# Nanobody mutations at a helical surface of a Bacillaceae helix-turn-helix protein

The binder covers a largely helical surface where glutamate and aspartate side chains lie among leucine, isoleucine, glutamine and a few basic residues. This surface belongs to a helix-turn-helix conjugative transposon-like domain-containing protein from Bacillaceae, and the binder is a 125-residue nanobody (VHH). All structures and effects on binding described here are computed, not measured.

Target sequence: MKEWRRLIEQAQEGHEASREKILEKLEPKINKSLRQTTYQNREDLKQELIIKTLTAIQEFDTRSVPGFWHFVQETAPPKAARQAGK

Starting nanobody: QVQLQESGGGLVQAGGSLRLSCAASGRTSSTNYMGWFRKAPGKEREFVAAINLYAGSTYYADSVKGRFAFSRDNAKNTVYLQMNSLKPEDTAVYYCVAKGSFSGSPSDESNYNYWGQGTQVTVSS

Backbone model:
């Protein structure tokens, strides 16, 4: 939708309020994705998904199909981030 | 479960400065905002400031804008509140707070799940 494109473009320009709004809007989808993992891993994965979402804002081409949430889901969490405490 | 420990309170002359610290421990990935509320004798608790720990956006009560500023130490899960140009009206117990949702106003105390025990700030005239 045009609202999503505008939010992402504003966030790409450095608008912190737009980043905040994107996180608020995606929180239900993030939580839904976490239900597909073990209970013990959900807190760490939640943090990784939030960080991935913020990173994806800067990389996303707002003219692309499919949309932003699909783009976030196609990127695997960084392996180093998951194993940093090893 | 998140535990919040405030420090940095004390006695300071009007016009002076003080830096409050709030260190978070426990399940810190459960916190999306951190902030401060304050309680002065005979007054209701009031919002002071908050920061979205991921987006970086900050919020300040009108009474402290331009005088108080957030910073943070990512390595220590700690936020700081720099308080400049302090006035006697800033005298209060300052409570560190944290919330685990991006939804809900960061200035509404009912949205905060975790509360520290408070640190006293006293500004003498």
């Amino acid at each position: 939708m045009k609202e999503w494109r505008r939010l992402i473009e504003q966030a790409q320009e450095g608008h912190e309020a737009s980043r905040e709004k994107i996180l608020e809007k995606l929180e239900p989808k993030i939580n839904k994705s976490l239900r597909q993992t073990t209970y013990q891993n959900r807190e760490d994965l939640k943090q990784e998904l939030i960080i991935k979402t913020l990173t994806a804002i800067q990389e996303f081409d707002t003219r692309s199909v499919p949309g932003f949430w699909h783009f976030v889901q196609e990127t695997a969490p960084p392996k180093a981030a998951r194993q940093a405490g090893k | 479960q998140v535990q919040l420990q405030e420090s940095g309170g004390g006695l300071v002359q009007a016009g002076g400065s003080l830096r409050l610290s709030c260190a978070a421990s426990g399940r810190t990935s459960s916190t999306n905002y951190m902030g401060w509320f304050r309680k002065a004798p005979g007054k209701e608790r009031e919002f002071v400031a908050a920061i979205n720990l991921y987006a970086g956006s900050t919020y300040y009560a009108d009474s402290v804008k331009g005088r108080f500023a957030f910073s943070r130490d990512n390595a220590k899960n700690t936020v700081y509140l720099q308080m400049n140009s302090l006035k006697p009206e800033d005298t209060a117990v300052y409570y560190c707070v944290a919330k685990g949702s991006f939804s809900g106003s960061p200035s509404d105390e009912s949205n905060y799940n975790y509360w520290g025990q408070g640190t006293q700030v006293t500004v003498s005239s």

Numbering is sequential along each chain and follows no antibody scheme. Each candidate is made from, and compared with, the running best, initially the starting nanobody.

## CDR2 tyrosines and CDR1

If Y59F is made, binding to the target is likely to be poorer. In CDR2, Tyr59 rests against target Glu20 and hydrogen-bonds to it. Phenylalanine keeps the ring but lacks the hydroxyl, which suggests that the hydrogen bond matters, although the candidate cannot be placed reliably on the target. Tyr59 stays.

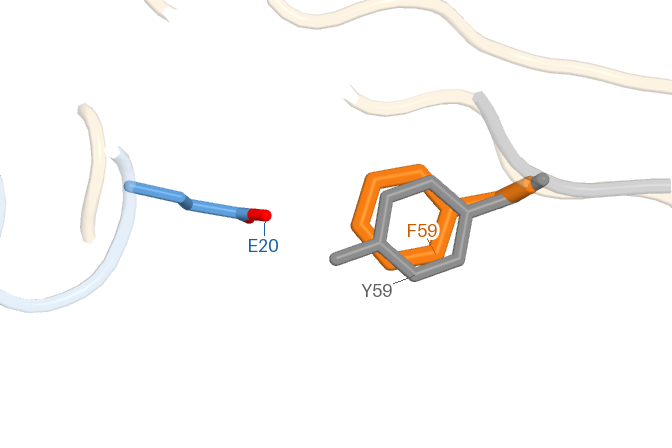
Y59F beside target Glu20, with the old side chain in gray, the new one in orange and the target in blue. Only one of the repeated predictions is pictured each time, with dashes for its possible hydrogen bonds; a bond that most other predictions lack is treated as absent in the text.

For Y54N, the predicted outcome is a loss of affinity. Tyr54 of CDR2 lies against target Gln47 and Ile50. No dependable complex emerges with asparagine, which is probably too small and polar to replace the ring. The mutation is dropped.

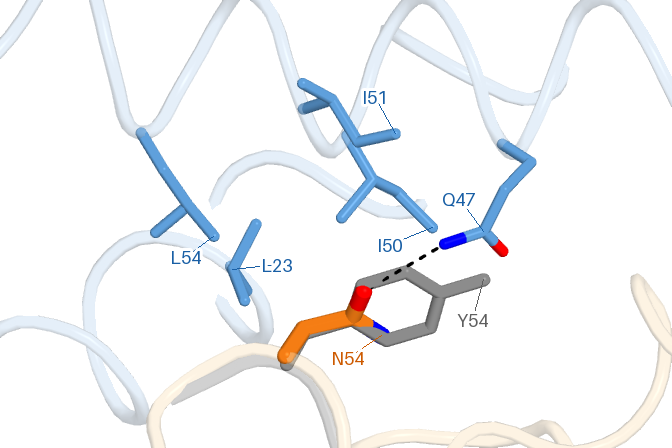
Y54N with target Leu23, Gln47, Ile50, Ile51 and Leu54.

The short version for S30K with Y54E: likely worse binding. Ser30 of CDR1 hydrogen-bonds to target Glu43, and the new contacts are uncertain. Replacing the binder's Tyr54 with a carboxylate near the target's nonpolar Ile50 is a plausible cost, but the two effects cannot be separated. Neither mutation is kept.

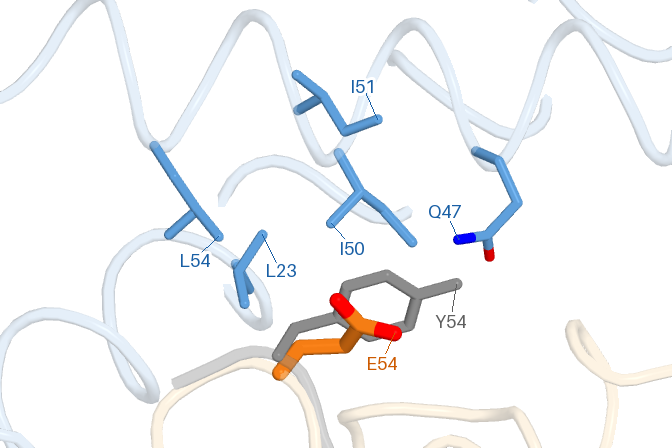
Y54E with target Leu23, Gln47, Ile50, Ile51 and Leu54.

Variant N32L, modelled against the target, gains affinity. Asn32 of CDR1 only grazes target Glu27 and Ile50, and leucine is similarly peripheral, also brushing target Lys46. Elsewhere, binder Ser30 settles against target Glu43, and binder Tyr54 gains a hydrogen bond to target Gln47. The benefit may therefore come indirectly, from how the loops sit. This candidate becomes the running best.

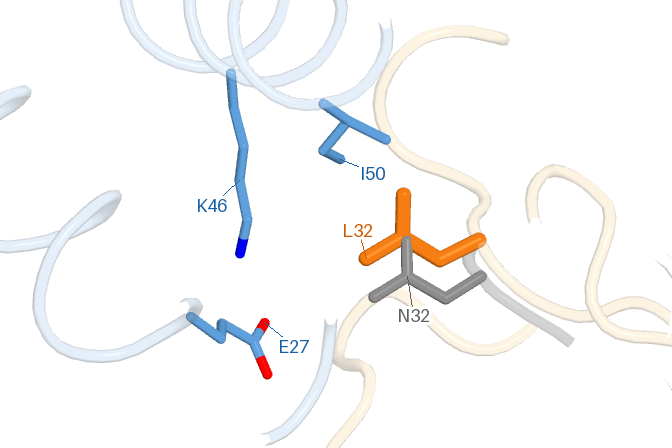
N32L with target Glu27, Lys46 and Ile50.

In comparison to the running best, the binder carrying S29K shows a predicted gain in affinity. At this stage, Ser29 of CDR1 hydrogen-bonds to target Asp44 and leans on target Gln47. Lysine preserves the packing and forms a salt bridge with Asp44, so charge complementarity is the likely explanation. S29K is carried forward.

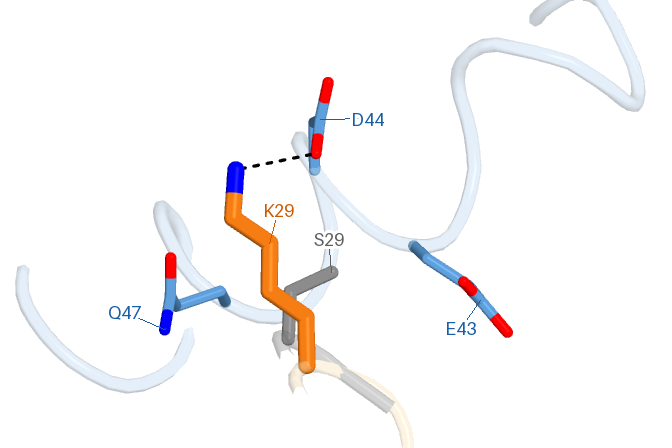
S29K with target Glu43, Asp44 and Gln47.

## CDR3 and the contacts around target Glu20

If G100L is made, binding is likely to be better. Both glycine and leucine at this CDR3 position make only marginal contact with target Glu27 and Lys46, so the contacts do not explain the gain. G100L joins the running best.

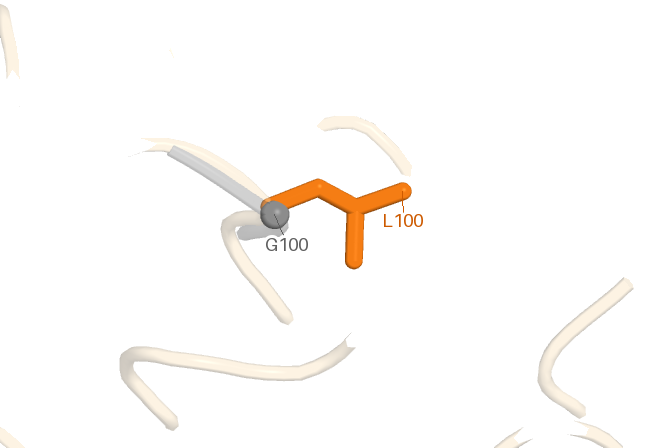
G100L, with no target residue near enough to be drawn.

For F102D, the predicted outcome is a large loss of affinity. Phe102 of CDR3 nestles among target Leu23, Glu24, Glu27 and Ile50, and its backbone hydrogen-bonds to Glu27. The candidate has no reliable binding mode. Aspartate presumably sacrifices the nonpolar packing while bringing negative charge toward the glutamates. Phe102 is retained.

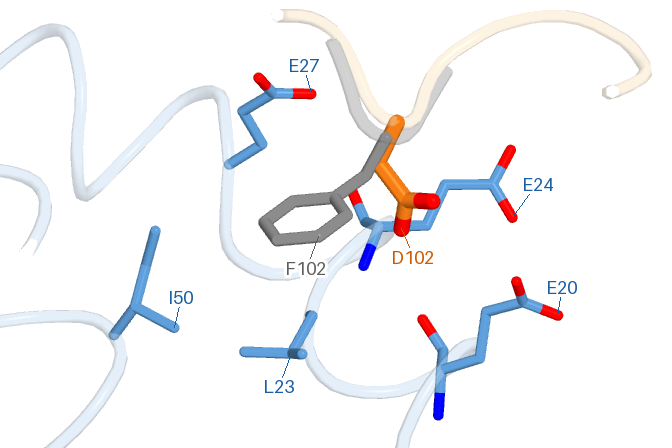
F102D, overlaid on the earlier design's pose, with target Glu20, Leu23, Glu24, Glu27 and Ile50.

In short, N52P likely leaves binding about the same. Asn52 of CDR2 packs against and hydrogen-bonds to target Glu20, which proline scarcely reaches. Binder Ala55 also loses its packing on Glu20, while binder Ser57 loses its hydrogen bond there and its packing on target Glu16. In exchange, binder Leu32 meets target Lys46, and the backbones of binder Gly56 and Leu100 hydrogen-bond to target Glu16 and Lys46, respectively. These changes appear to cancel, and Asn52 stays.

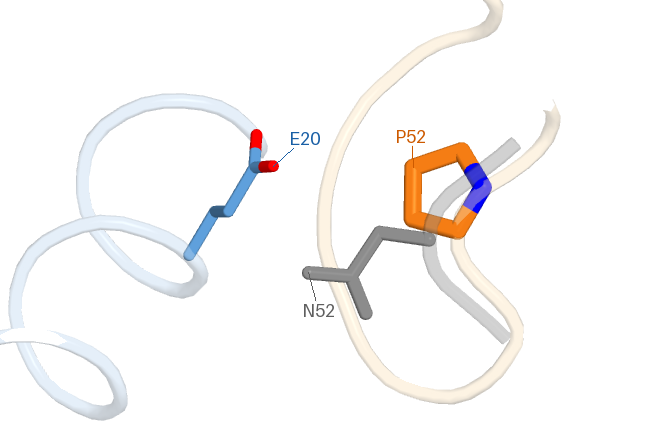
N52P with target Glu20.

Variant L100F shows essentially no change in computed affinity. Like leucine, phenylalanine only skims target Glu27 and Lys46, so the ring apparently finds no additional surface to cover. The binder keeps Leu100.

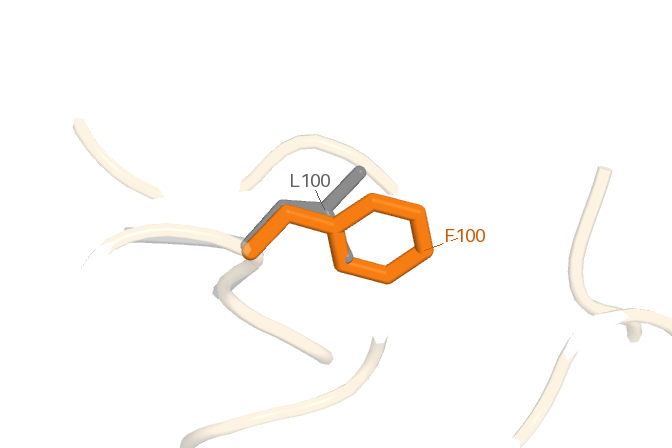
L100F, with no target residue within drawing range.

Relative to the running best, the binder carrying S30R and S57R is predicted to gain affinity. In CDR1, Arg30 replaces serine's hydrogen bond to target Glu43 with packing and a salt bridge. In CDR2, Ser57 touches target Glu16 and hydrogen-bonds to target Glu20, whereas Arg57 extends along target Glu16, Ala17 and Glu20 and forms a salt bridge with the last. Long cationic side chains seem to suit both acidic patches, although neither mutation is tested alone. Both are carried forward.

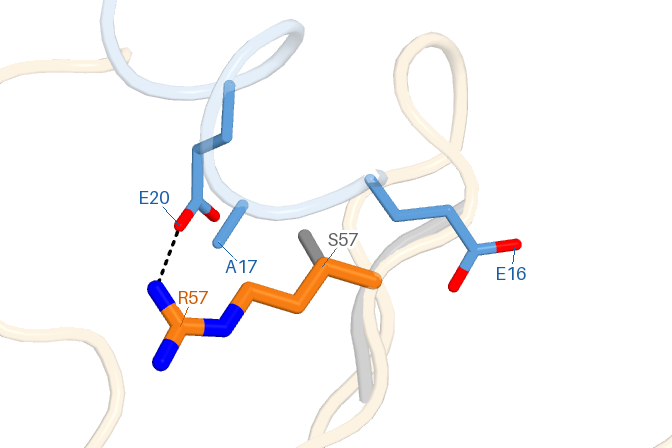
S57R with target Glu16, Ala17 and Glu20.

If N52R and R57D are made together, binding is likely to be far poorer. Binder Asn52 and Arg57 both engage target Glu20, by a hydrogen bond and a salt bridge, respectively. Aspartate may repel that glutamate, and arginine at position 52 may crowd it, but with no trustworthy model of the pair the cause remains open. The running best is unchanged.

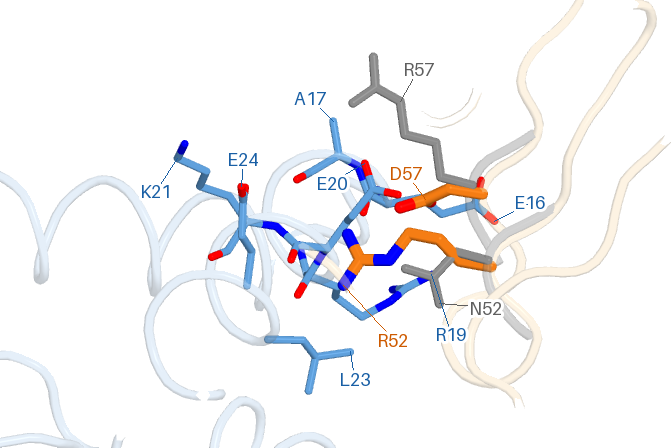
N52R and R57D, overlaid on the earlier design's pose, with target Glu16, Ala17, Arg19, Glu20, Lys21, Leu23 and Glu24.

## The CDR2 turn and the middle of CDR3

For Y54H with G56D, the predicted outcome is a loss of affinity. Binder His54 still meets target Ile50 but lacks tyrosine's hydrogen bond and packing with target Gln47. Binder Gly56 lies at the fringe of target Glu16, and aspartate only brushes that residue and target Arg19. New packing between binder Asn52 and target Glu20 evidently does not compensate. The lost Gln47 contacts, the added negative charge or both could be responsible, and the pair is discarded.

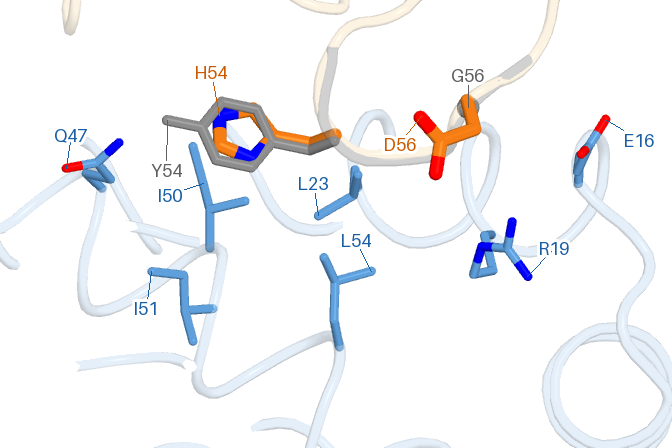
Y54H and G56D with target Glu16, Arg19, Leu23, Gln47, Ile50, Ile51 and Leu54.

The short version for F102K with S103K: likely much worse binding. Binder Phe102 is closely packed, while its neighbour Ser103 hardly reaches target Glu24 and Glu27. The lysines' contacts cannot be assigned with confidence. Together with F102D, the result suggests that neither charge substitutes for the aromatic ring, although S103K may contribute. Neither mutation is adopted.

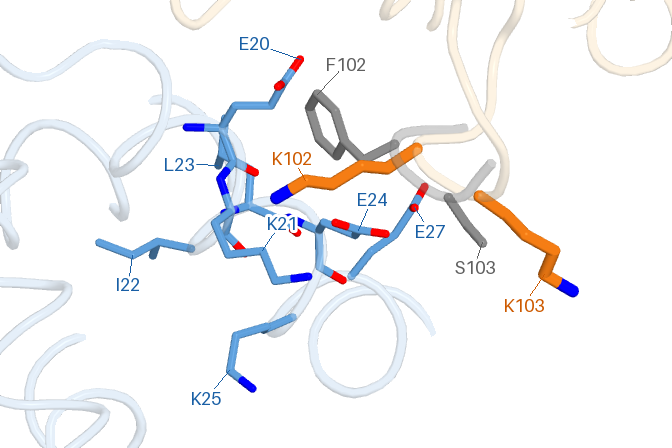
F102K and S103K, overlaid on the earlier design's pose, with target Glu20, Lys21, Ile22, Leu23, Glu24, Lys25 and Glu27.

Variant A55G, modelled against the target, suffers a large loss of affinity. Ala55 of CDR2 fits against target Arg19 and Glu20, with a backbone hydrogen bond to Arg19. Glycine makes only glancing contact with target Glu16 and Arg19, and binder Arg57 no longer packs against Glu20. Removing the methyl group probably both empties a snug site and loosens the turn. Ala55 stays.

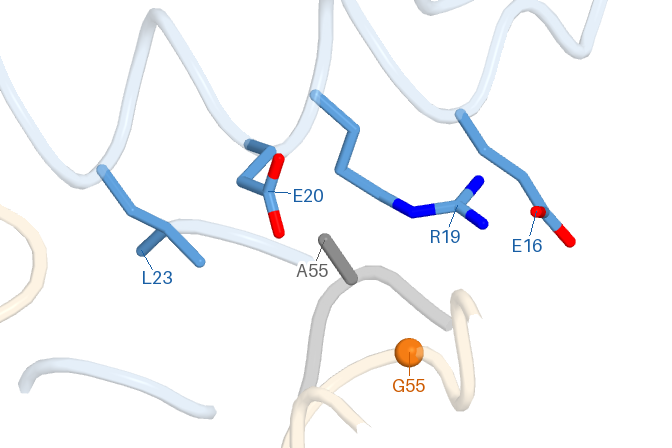
A55G with target Glu16, Arg19, Glu20 and Leu23.

Compared with the running best, the binder carrying S103A has about the same predicted affinity. Serine and alanine both sit at the margin of target Glu24 and Glu27, so the hydroxyl appears dispensable. The mutation is not carried forward.

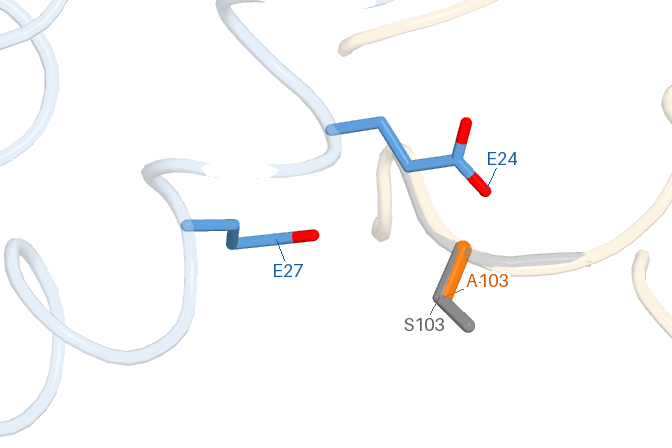
S103A with target Glu24 and Glu27.

If A55N is made, binding is likely to be far poorer. Alanine's close fit against target Arg19 and Glu20 gives way to a complex that cannot be modelled with confidence. Asparagine may be too bulky or polar for a site that glycine seems unable to fill. The binder keeps Ala55.

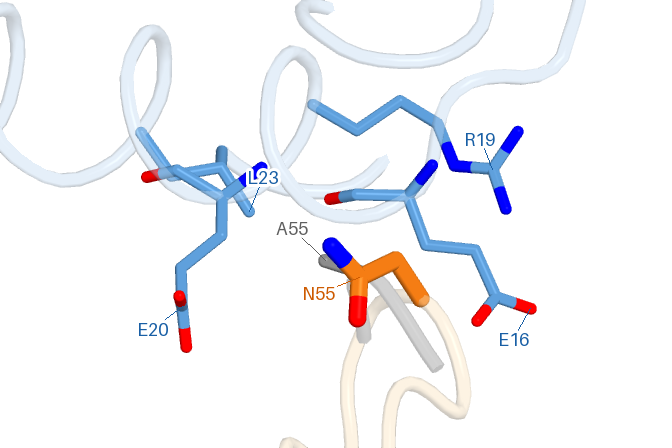
A55N, overlaid on the earlier design's pose, with target Glu16, Arg19, Glu20 and Leu23.

## The whole interface

The best design overall carries S29K, S30R, N32L, S57R and G100L. It is predicted to bind far better than the starting nanobody, and its interface is modelled with confidence.

Final nanobody: QVQLQESGGGLVQAGGSLRLSCAASGRTKRTLYMGWFRKAPGKEREFVAAINLYAGRTYYADSVKGRFAFSRDNAKNTVYLQMNSLKPEDTAVYYCVAKLSFSGSPSDESNYNYWGQGTQVTVSS

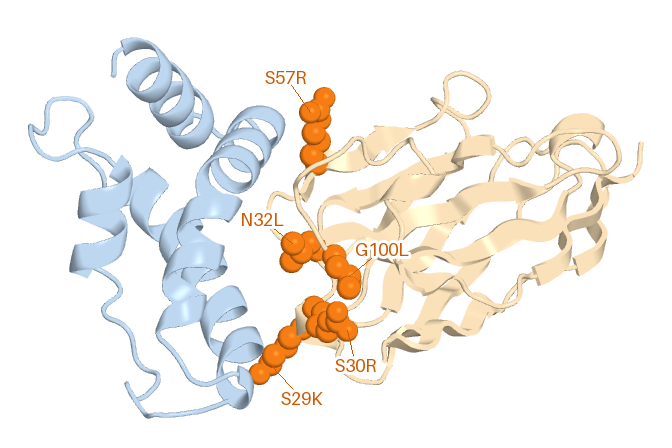
The final complex, with the target in pale blue, the binder in pale orange and side chains that differ from the start as orange spheres.

The predictions favor long, positively charged side chains facing the target's acidic patches: binder Arg27 and Arg30 at target Glu43, binder Lys29 at target Asp44, and binder Arg57 at target Glu20. Binder Tyr33, Asn52 and Tyr59 add hydrogen bonds to Glu20, as binder Ser101 does to target Glu27.

They also favor aromatic rings over the nonpolar surface, with binder Tyr54 on target Gln47 and Ile50, and binder Phe102 on target Leu23, Ile50 and the adjacent glutamates. Alanine is preferred at binder position 55. Leucine at binder position 32 and leucine or phenylalanine at 100 are favored despite little direct contact, while position 103 accepts serine or alanine.

The changes to avoid, on these predictions, are removing the hydroxyl of binder Tyr59, shrinking or enlarging Ala55, and replacing Tyr54 or Phe102 with smaller polar or charged residues. Every candidate that adds an acidic side chain is also predicted to bind worse, although each gives up an existing contact as well.